Researcher: The target is a VRR-NUC domain protein from Siphoviridae sp. ctXZQ9.

Target sequence: MESKNTTCENSIEKRLVTEVERVGGWCLKLPAIHNAGLPDRLCLFPGGEVVFVELKAFGKKPRKIQTLMHQKLKAMGFRVEVIDTTMGCKMLALEYDRK

Starting nanobody, numbered sequentially along the chain: EVQLVESGGGLVRAGGSLRLSCAASLRTSDLIIRRAGWFRQDPGKEREFVAAIRWDDGITSYPDSVKGRFTISKDNARNAVYLQMNNLKPEDTAVYYCAVNVIRSSTGISYYYWGQGTQVTVSS

Folding the sequences together gives this model.
Amino acid sequence: MESKNTTCENSIEKRLVTEVERVGGWCLKLPAIHNAGLPDRLCLFPGGEVVFVELKAFGKKPRKIQTLMHQKLKAMGFRVEVIDTTMGCKMLALEYDRK
Amino acid sequence: EVQLVESGGGLVRAGGSLRLSCAASLRTSDLIIRRAGWFRQDPGKEREFVAAIRWDDGITSYPDSVKGRFTISKDNARNAVYLQMNNLKPEDTAVYYCAVNVIRSSTGISYYYWGQGTQVTVSS
């Protein structure tokens, strides 16, 4: 039986995919194997913009291994977002909506 | 952690101008604004992107529907965001929301925050 938190996270992830595609982007699932702490999704937007996205159930924070990986990615110059609401998914994608 | 207060909304005739203001209050000194923006919402519809500005370099973006009529700006010292709206049309009638994307410098984790909104009504 899936936990309540896992189900909420899956719902938010589905919303992210839908919103990124609506603005012409591509929301890729990143592999978990051999990449501990890597964000769930890599969002590619028209214009060459790239955003790493970690999805959480509402109110949940990244685990410590995820936080360390996020810090590494940010230090390399990449944008990393933690999103725990469907509205957050929409707002991120809308930032890249050129229409 | 962050409070956003919008002001400057109101009633204006088509062709007129309004300037919206958004004041951000950051609860702790380790919160840093990375991006700010404006969104709007008609009753019964989803929120629509209106303008965004990157805090560090000031690069702006707009959808085609407002490009050339709306200008976003910021004041780093006041943690304030502004939206100058010119040549307003009835279609611009909406509740306007300020939003910021902030980062906690101690952890590198970033979040979105939204204000309560300010009403803009454009009459014929």
């Amino acid at each position: 039986m899936e936990s309540k938190n896992t189900t909420c996270e899956n719902s938010i992830e589905k919303r992210l995919v839908t919103e990124v595609e609506r603005v012409g982007g591509w929301c890729l699932k990143l592999p978990a194997i051999h990449n501990a702490g890597l964000p769930d999704r890599l969002c590619l937007f028209p214009g060459g913009e790239v955003v790493f996205v970690e999805l959480k159930a509402f109110g949940k924070k990244p685990r410590k291994i995820q936080t360390l990986m996020h810090q590494k990615l940010k230090a390399m110059g990449f944008r990393v977002e933690v999103i725990d609401t469907t509205m957050g998914c929409k707002m991120l994608a809308l930032e890249y909506d050129r229409k | 952690e962050v409070q956003l207060v919008e002001s400057g909304g109101g009633l204006v005739r088509a062709g007129g101008s309004l300037r919206l203001s958004c004041a951000a209050s950051l609860r702790t000194s380790d919160l840093i604004i990375r991006r700010a923006g404006w969104f709007r919402q008609d009753p019964g519809k989803e929120r629509e992107f209106v303008a965004a500005i990157r805090w560090d370099d000031g690069i702006t973006s707009y959808p085609d529907s407002v490009k050339g009529r709306f200008t976003i700006s910021k004041d780093n010292a006041r943690n304030a965001v502004y939206l100058q709206m010119n040549n307003l049309k009835p279609e611009d009638t909406a509740v306007y929301y300020c939003a910021v994307n902030v980062i906690r410098s101690s952890t590198g984790i970033s979040y979105y925050y939204w204000g309560q909104g300010t009403q803009v009504t454009v009459s014929s």

Modeller: Structures and binding changes here all come from computational prediction, not from laboratory measurement.

Researcher: What does I103A+Y112L do in the nanobody's CDR3?

Modeller: It is predicted to bind far worse, and yields no reliable pose. I103 only grazes target K74, whereas Y112 hydrogen-bonds to target R79 and E95 and rests against M91 and L92. Leucine cannot make those side-chain bonds, but the two changes can't be judged separately.

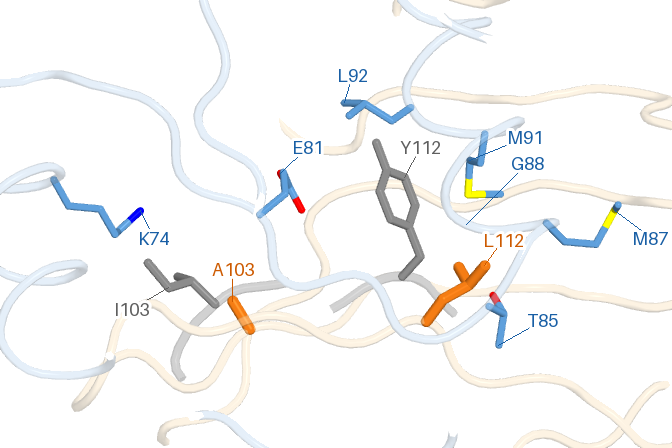
I103A+Y112L near target K74, M91 and L92, with old side chains gray, new ones orange and target residues blue. Each close-up shows one of several predicted models, with close polar atoms joined by dashes; only those that persist from model to model count as bonds in the text.

Researcher: And A52R, in CDR2?

Modeller: This mutant is predicted to bind more weakly than the start. A52 has no consistent contact with the target, and the arginine version has no dependable pose, so the cause is unclear.

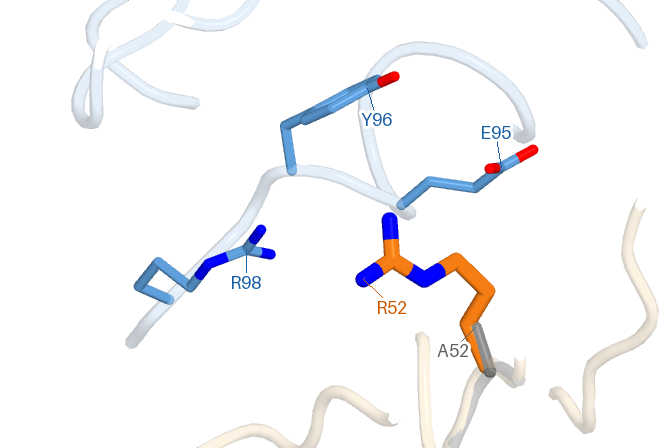
A52R overlaid on the starting pose, near target E95, Y96 and R98.

Researcher: What about W55G, also in CDR2?

Modeller: It is a poorer predicted binder, with an uncertain pose. W55 makes no lasting target contact either. Swapping a large ring for flexible glycine might loosen the loop, but that is a guess.

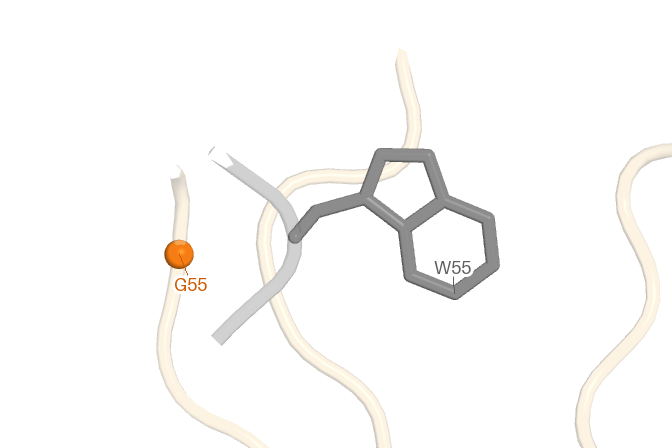
W55G overlaid on the starting pose, with no target residue close enough to draw.

Researcher: Suppose A52R is paired with a CDR3 change, as A52R+Y111R?

Modeller: The pair is predicted to bind far more tightly and becomes the running best. Neither old residue holds a steady contact. Now the pose shifts: R111 lies against target F58 and forms a salt bridge with D84, while R52 bridges to target E95 and touches Y96, though it sits near the like-charged R79. Binder R35 switches its salt bridge from target E95 to E81. Since A52R alone fares worse, Y111R probably drives the gain.

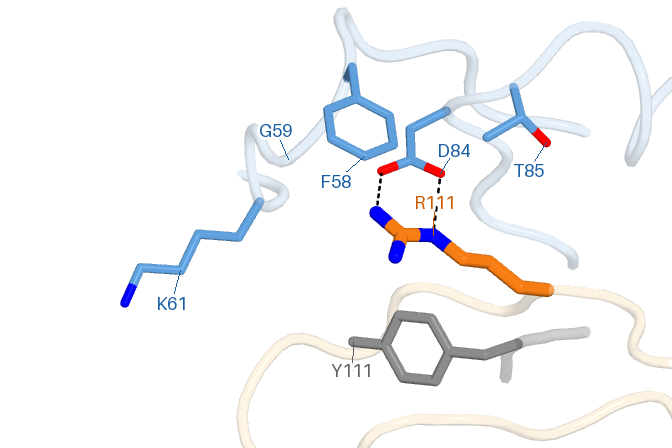
Y111R beside target F58, K61 and D84.

Researcher: From there, how does R35Q in CDR1 fare?

Modeller: Predicted binding is much weaker, and the model finds no convincing pose. R35 leans on target R79 despite their shared charge and pairs with E81. Neutral glutamine gives up that salt bridge, which may matter more than relieving the repulsion.

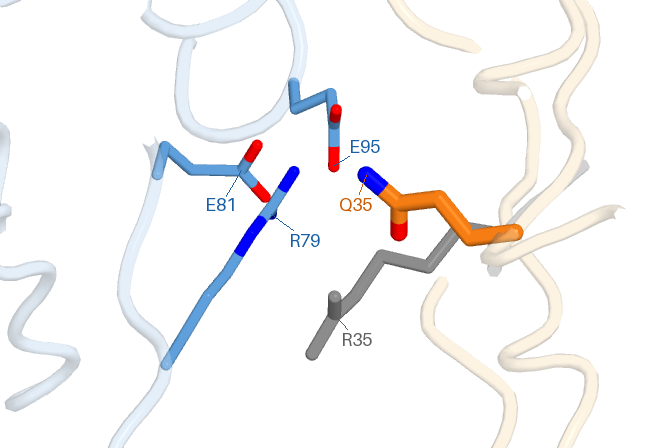
R35Q overlaid on the running best's pose, near target R79, E81 and E95.

Researcher: What happens with I109M in CDR3?

Modeller: It is predicted to weaken binding greatly. I109 sits against target G59 and D84; methionine keeps D84 but trades G59 for K61 and V82. Binder R35 loses its bridge to target E81, and binder R111 leaves target F58. Branched isoleucine may seat the loop better than a longer, floppier chain.

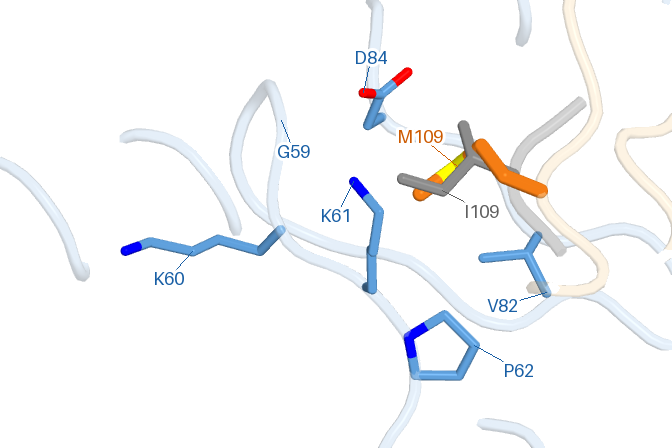
I109M among target G59, K61, V82 and D84.

Researcher: And T107M, in the same loop?

Modeller: That mutant is predicted to bind worse. Threonine and methionine both touch target K61, so the contacts don't account for the drop.

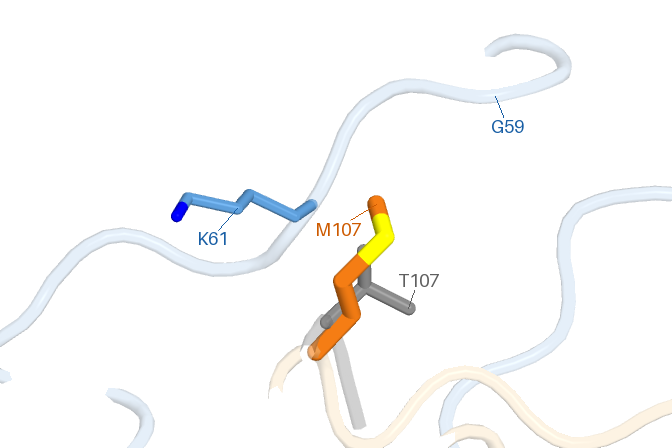
T107M next to target G59 and K61.

Researcher: What does R52P do in CDR2?

Modeller: It is a better predicted binder, and the new running best, keeping Y111R. Proline gives up arginine's contacts with target E95 and Y96, but also removes a positive charge near target R79. Framework F49 gains packing on target M91 and L94, though some contacts go, including binder R35's bridge to target E81. Less repulsion or a stiffer loop could explain the gain.

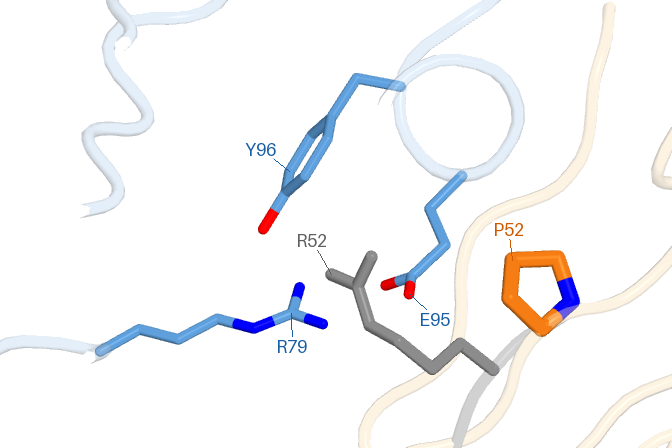
R52P near target R79, E95 and Y96.

Researcher: How about G108F+Y112V in CDR3?

Modeller: The mutant is predicted to bind far more weakly, with no trustworthy pose. G108 merely brushes target V82, while Y112 packs against target M91 and E95 and hydrogen-bonds to E95. Valine lacks both the reach and the hydroxyl, although the added bulk at 108 could also contribute.

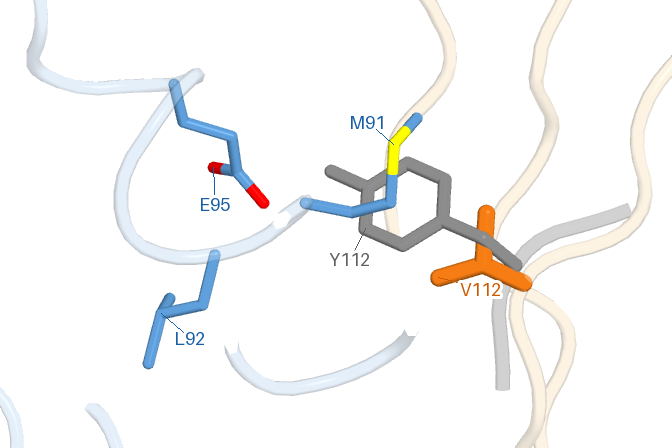
Y112V overlaid on the running best's pose, near target M91, L92 and E95.

Researcher: Does Y112W, which keeps an aromatic ring, behave differently?

Modeller: It too is predicted to bind much worse. Tryptophan still contacts target M91 and E95, but the hydrogen bond disappears and the pose moves, pulling binder R35 off target R79 and binder F49 off target L94. Together with the leucine and valine mutants, this suggests the site suits tyrosine's particular shape and hydroxyl.

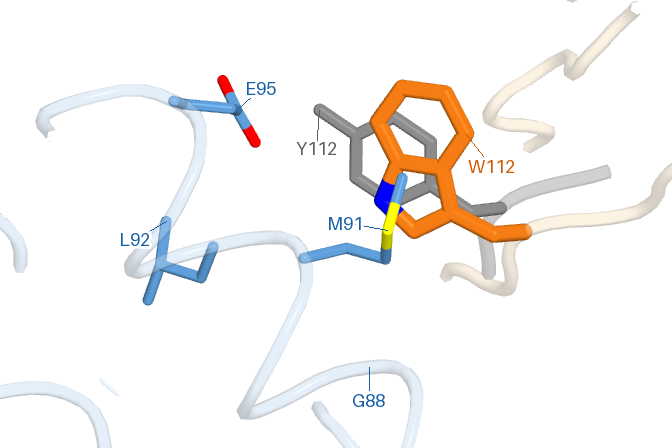
Y112W against target M91, L92 and E95.

Researcher: What about S110T in CDR3?

Modeller: This change is predicted to strengthen binding and joins Y111R and P52 in the running best. Serine already hydrogen-bonds to target E81 and pairs backbone to backbone with V82, on a target strand. Threonine keeps both bonds, packs against E81 and adds a bond to the V82 backbone. Binder N101 and Y112 also gain hydrogen bonds, to target E81 and R79 respectively. Threonine favors extended backbones, so it may steady the strand pairing.

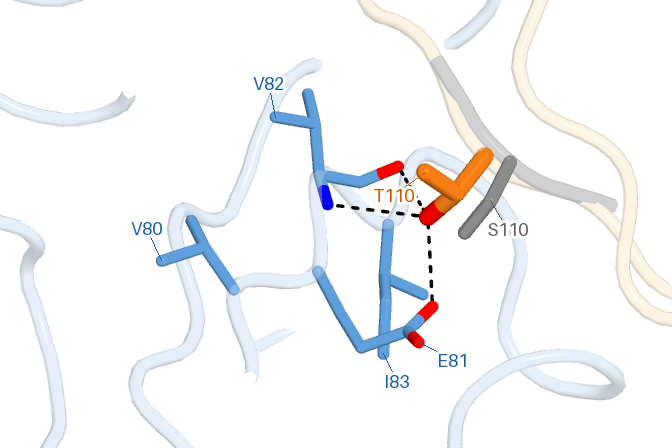
S110T along target V80, E81, V82 and I83.

Researcher: And R35K, which keeps the charge in CDR1?

Modeller: Lysine makes a poorer predicted binder. In the running best, R35 forms a salt bridge with target E95 and packs against both R79 and E95. Lysine retains the bridge but loses the packing, so arginine's broad, flat tip seems to count alongside its charge.

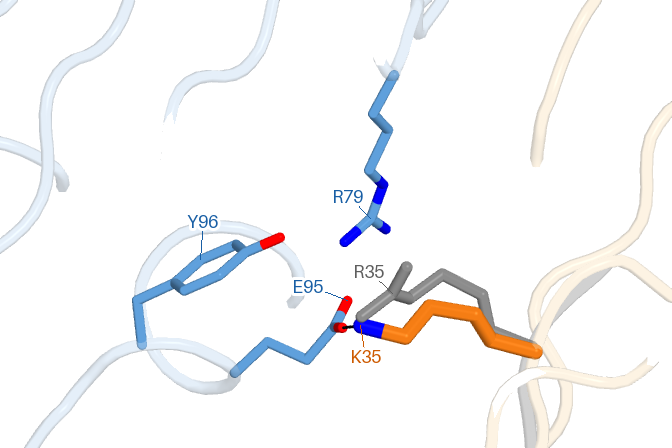
R35K near target R79, E95 and Y96.

Researcher: What comes of P52R+R104D, across CDR2 and CDR3?

Modeller: It is predicted to bind about as well, so the running best stands. P52 scarcely reaches target E95; arginine restores the bridge to it and the Y96 contact, again close to R79. Binder R35 loses its own bridge to E95, so the arginines may compete for one partner. Neither residue at 104 makes steady contact, and I can't separate the two effects.

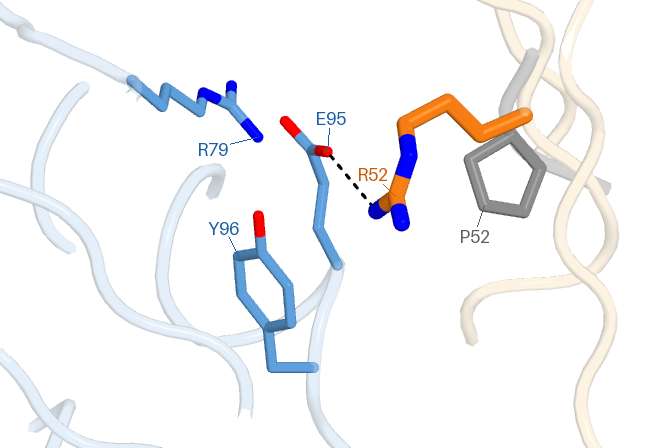
P52R near target R79, E95 and Y96.

Researcher: How does I109H fare in CDR3?

Modeller: It is predicted to bind far less tightly. Isoleucine now rests on target G59 and K61, whereas histidine contacts K61, P62 and V82. Framework R47 comes off target M91 and L94, and binder Y112 loses its bond to target R79. As with methionine, the G59 contact goes and distant contacts suffer, again suggesting that isoleucine's shape positions the loop.

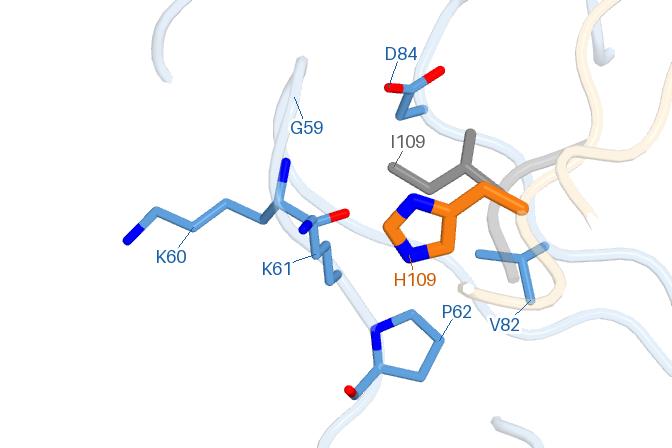
I109H among target G59, K61, P62 and V82.

Researcher: And G108M, next door?

Modeller: Predicted binding is essentially unchanged, and the change isn't kept. Glycine hardly meets target V82, while methionine reaches P62. There seems to be room for a side chain here, but this extra contact brings no evident benefit.

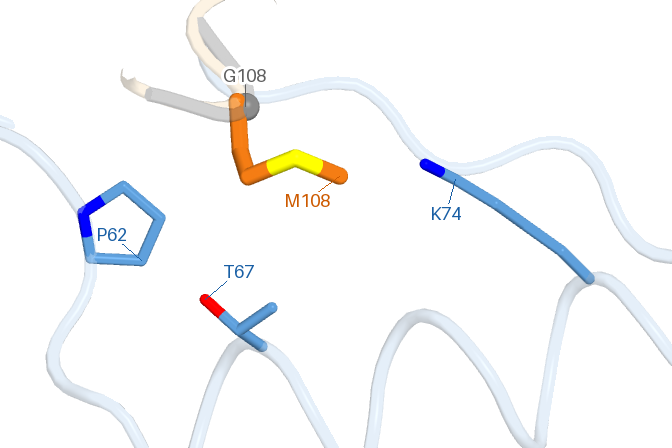
G108M near target P62, T67 and K74.

Researcher: What does N101R do in CDR3?

Modeller: It is predicted to weaken binding sharply. Asparagine makes a hydrogen bond to target E81. Arginine forms salt bridges with target E81 and E95, touches L92 and bonds to the G88 backbone, but also approaches the positive R79. Meanwhile binder Y112 loses target R79 and L92, and binder R47 loses target M91. The long side chain probably crowds the tyrosine's site, costing more than its bridges supply.

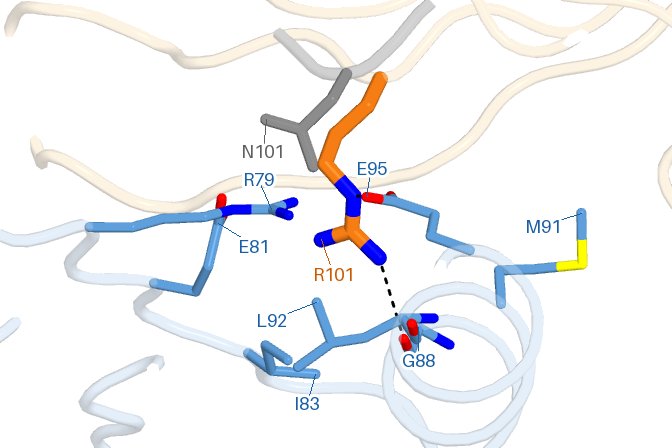
N101R among target R79, E81, G88, L92 and E95.

Researcher: What about R34I+G108R, in CDR1 and CDR3?

Modeller: The pair is a much poorer predicted binder. R34, although near target K74 and R79, forms a salt bridge with E81 and a hydrogen bond to the V80 backbone; isoleucine only skims E81. R108 replaces glycine's faint touch on target V82 with packing on P62 and T67. Losing R34's bonds is a plausible cause, but neither change appears alone.

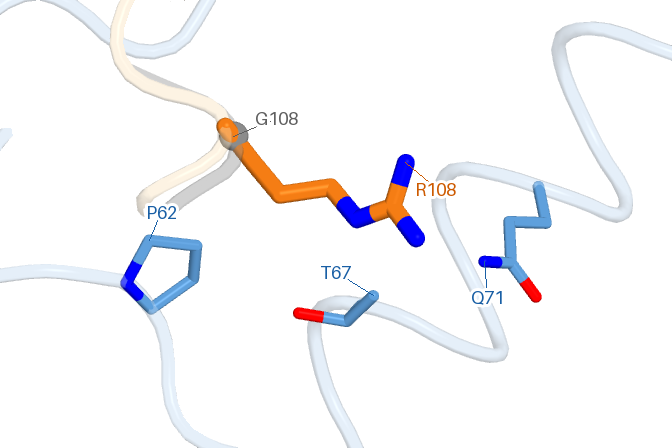
G108R near target P62, T67 and Q71.

Researcher: And T110R in CDR3?

Modeller: Arginine there is predicted to bind far worse, and no credible pose emerges. T110 fits closely against target E81 and V82 through side-chain and backbone bonds. Despite the acidic neighbor, arginine is probably too long for a spot that accommodates serine and threonine.

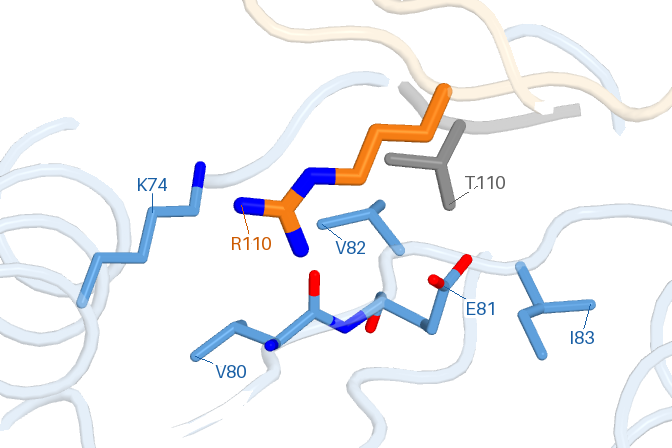
T110R overlaid on the running best's pose, near target K74, E81 and V82.

Researcher: Which design comes out best overall?

Modeller: The one carrying A52P+S110T+Y111R. It is predicted to bind far better than the start, with a confidently modelled interface.

Final sequence: EVQLVESGGGLVRAGGSLRLSCAASLRTSDLIIRRAGWFRQDPGKEREFVAPIRWDDGITSYPDSVKGRFTISKDNARNAVYLQMNNLKPEDTAVYYCAVNVIRSSTGITRYYWGQGTQVTVSS

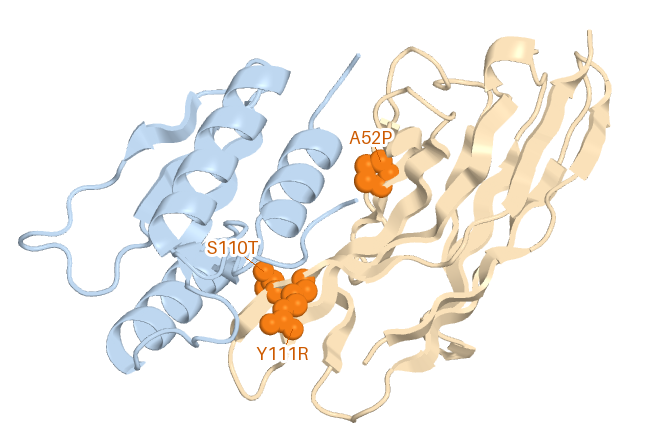
The final complex, with the target pale blue, the nanobody pale orange and side chains that differ from the start as orange spheres.

Researcher: So what does this target want from a binder?

Modeller: The predictions favor a CDR3 that pairs with the target's strand at E81 and V82. On the binder, that means a small hydroxyl-bearing residue at 110, preferably threonine, flanked by isoleucine at 109 against the target's G59 and K61 loop, and arginine at 111 reaching target F58 and D84. Tyrosine at 112 links target R79 and E95 while packing on M91 and L92.

The target's acidic E81 and E95 are met by binder R34 and R35, with compact N101 also bonding to E81. Framework F39, R47, F49 and W114 cover the greasy helix face formed by target M87, M91 and L94, and binder E46 pairs with target K90, though none of these framework positions is varied.

The predictions disfavor replacing binder R35, I109 or Y112, even with similar residues, and putting arginine at 101 or 110. Binder W55 and T107 also seem worth keeping, while 108 tolerates methionine and 52 needs no steady contact. An added salt bridge is no guarantee of better predicted binding, especially near target R79, where it can come at the expense of existing contacts.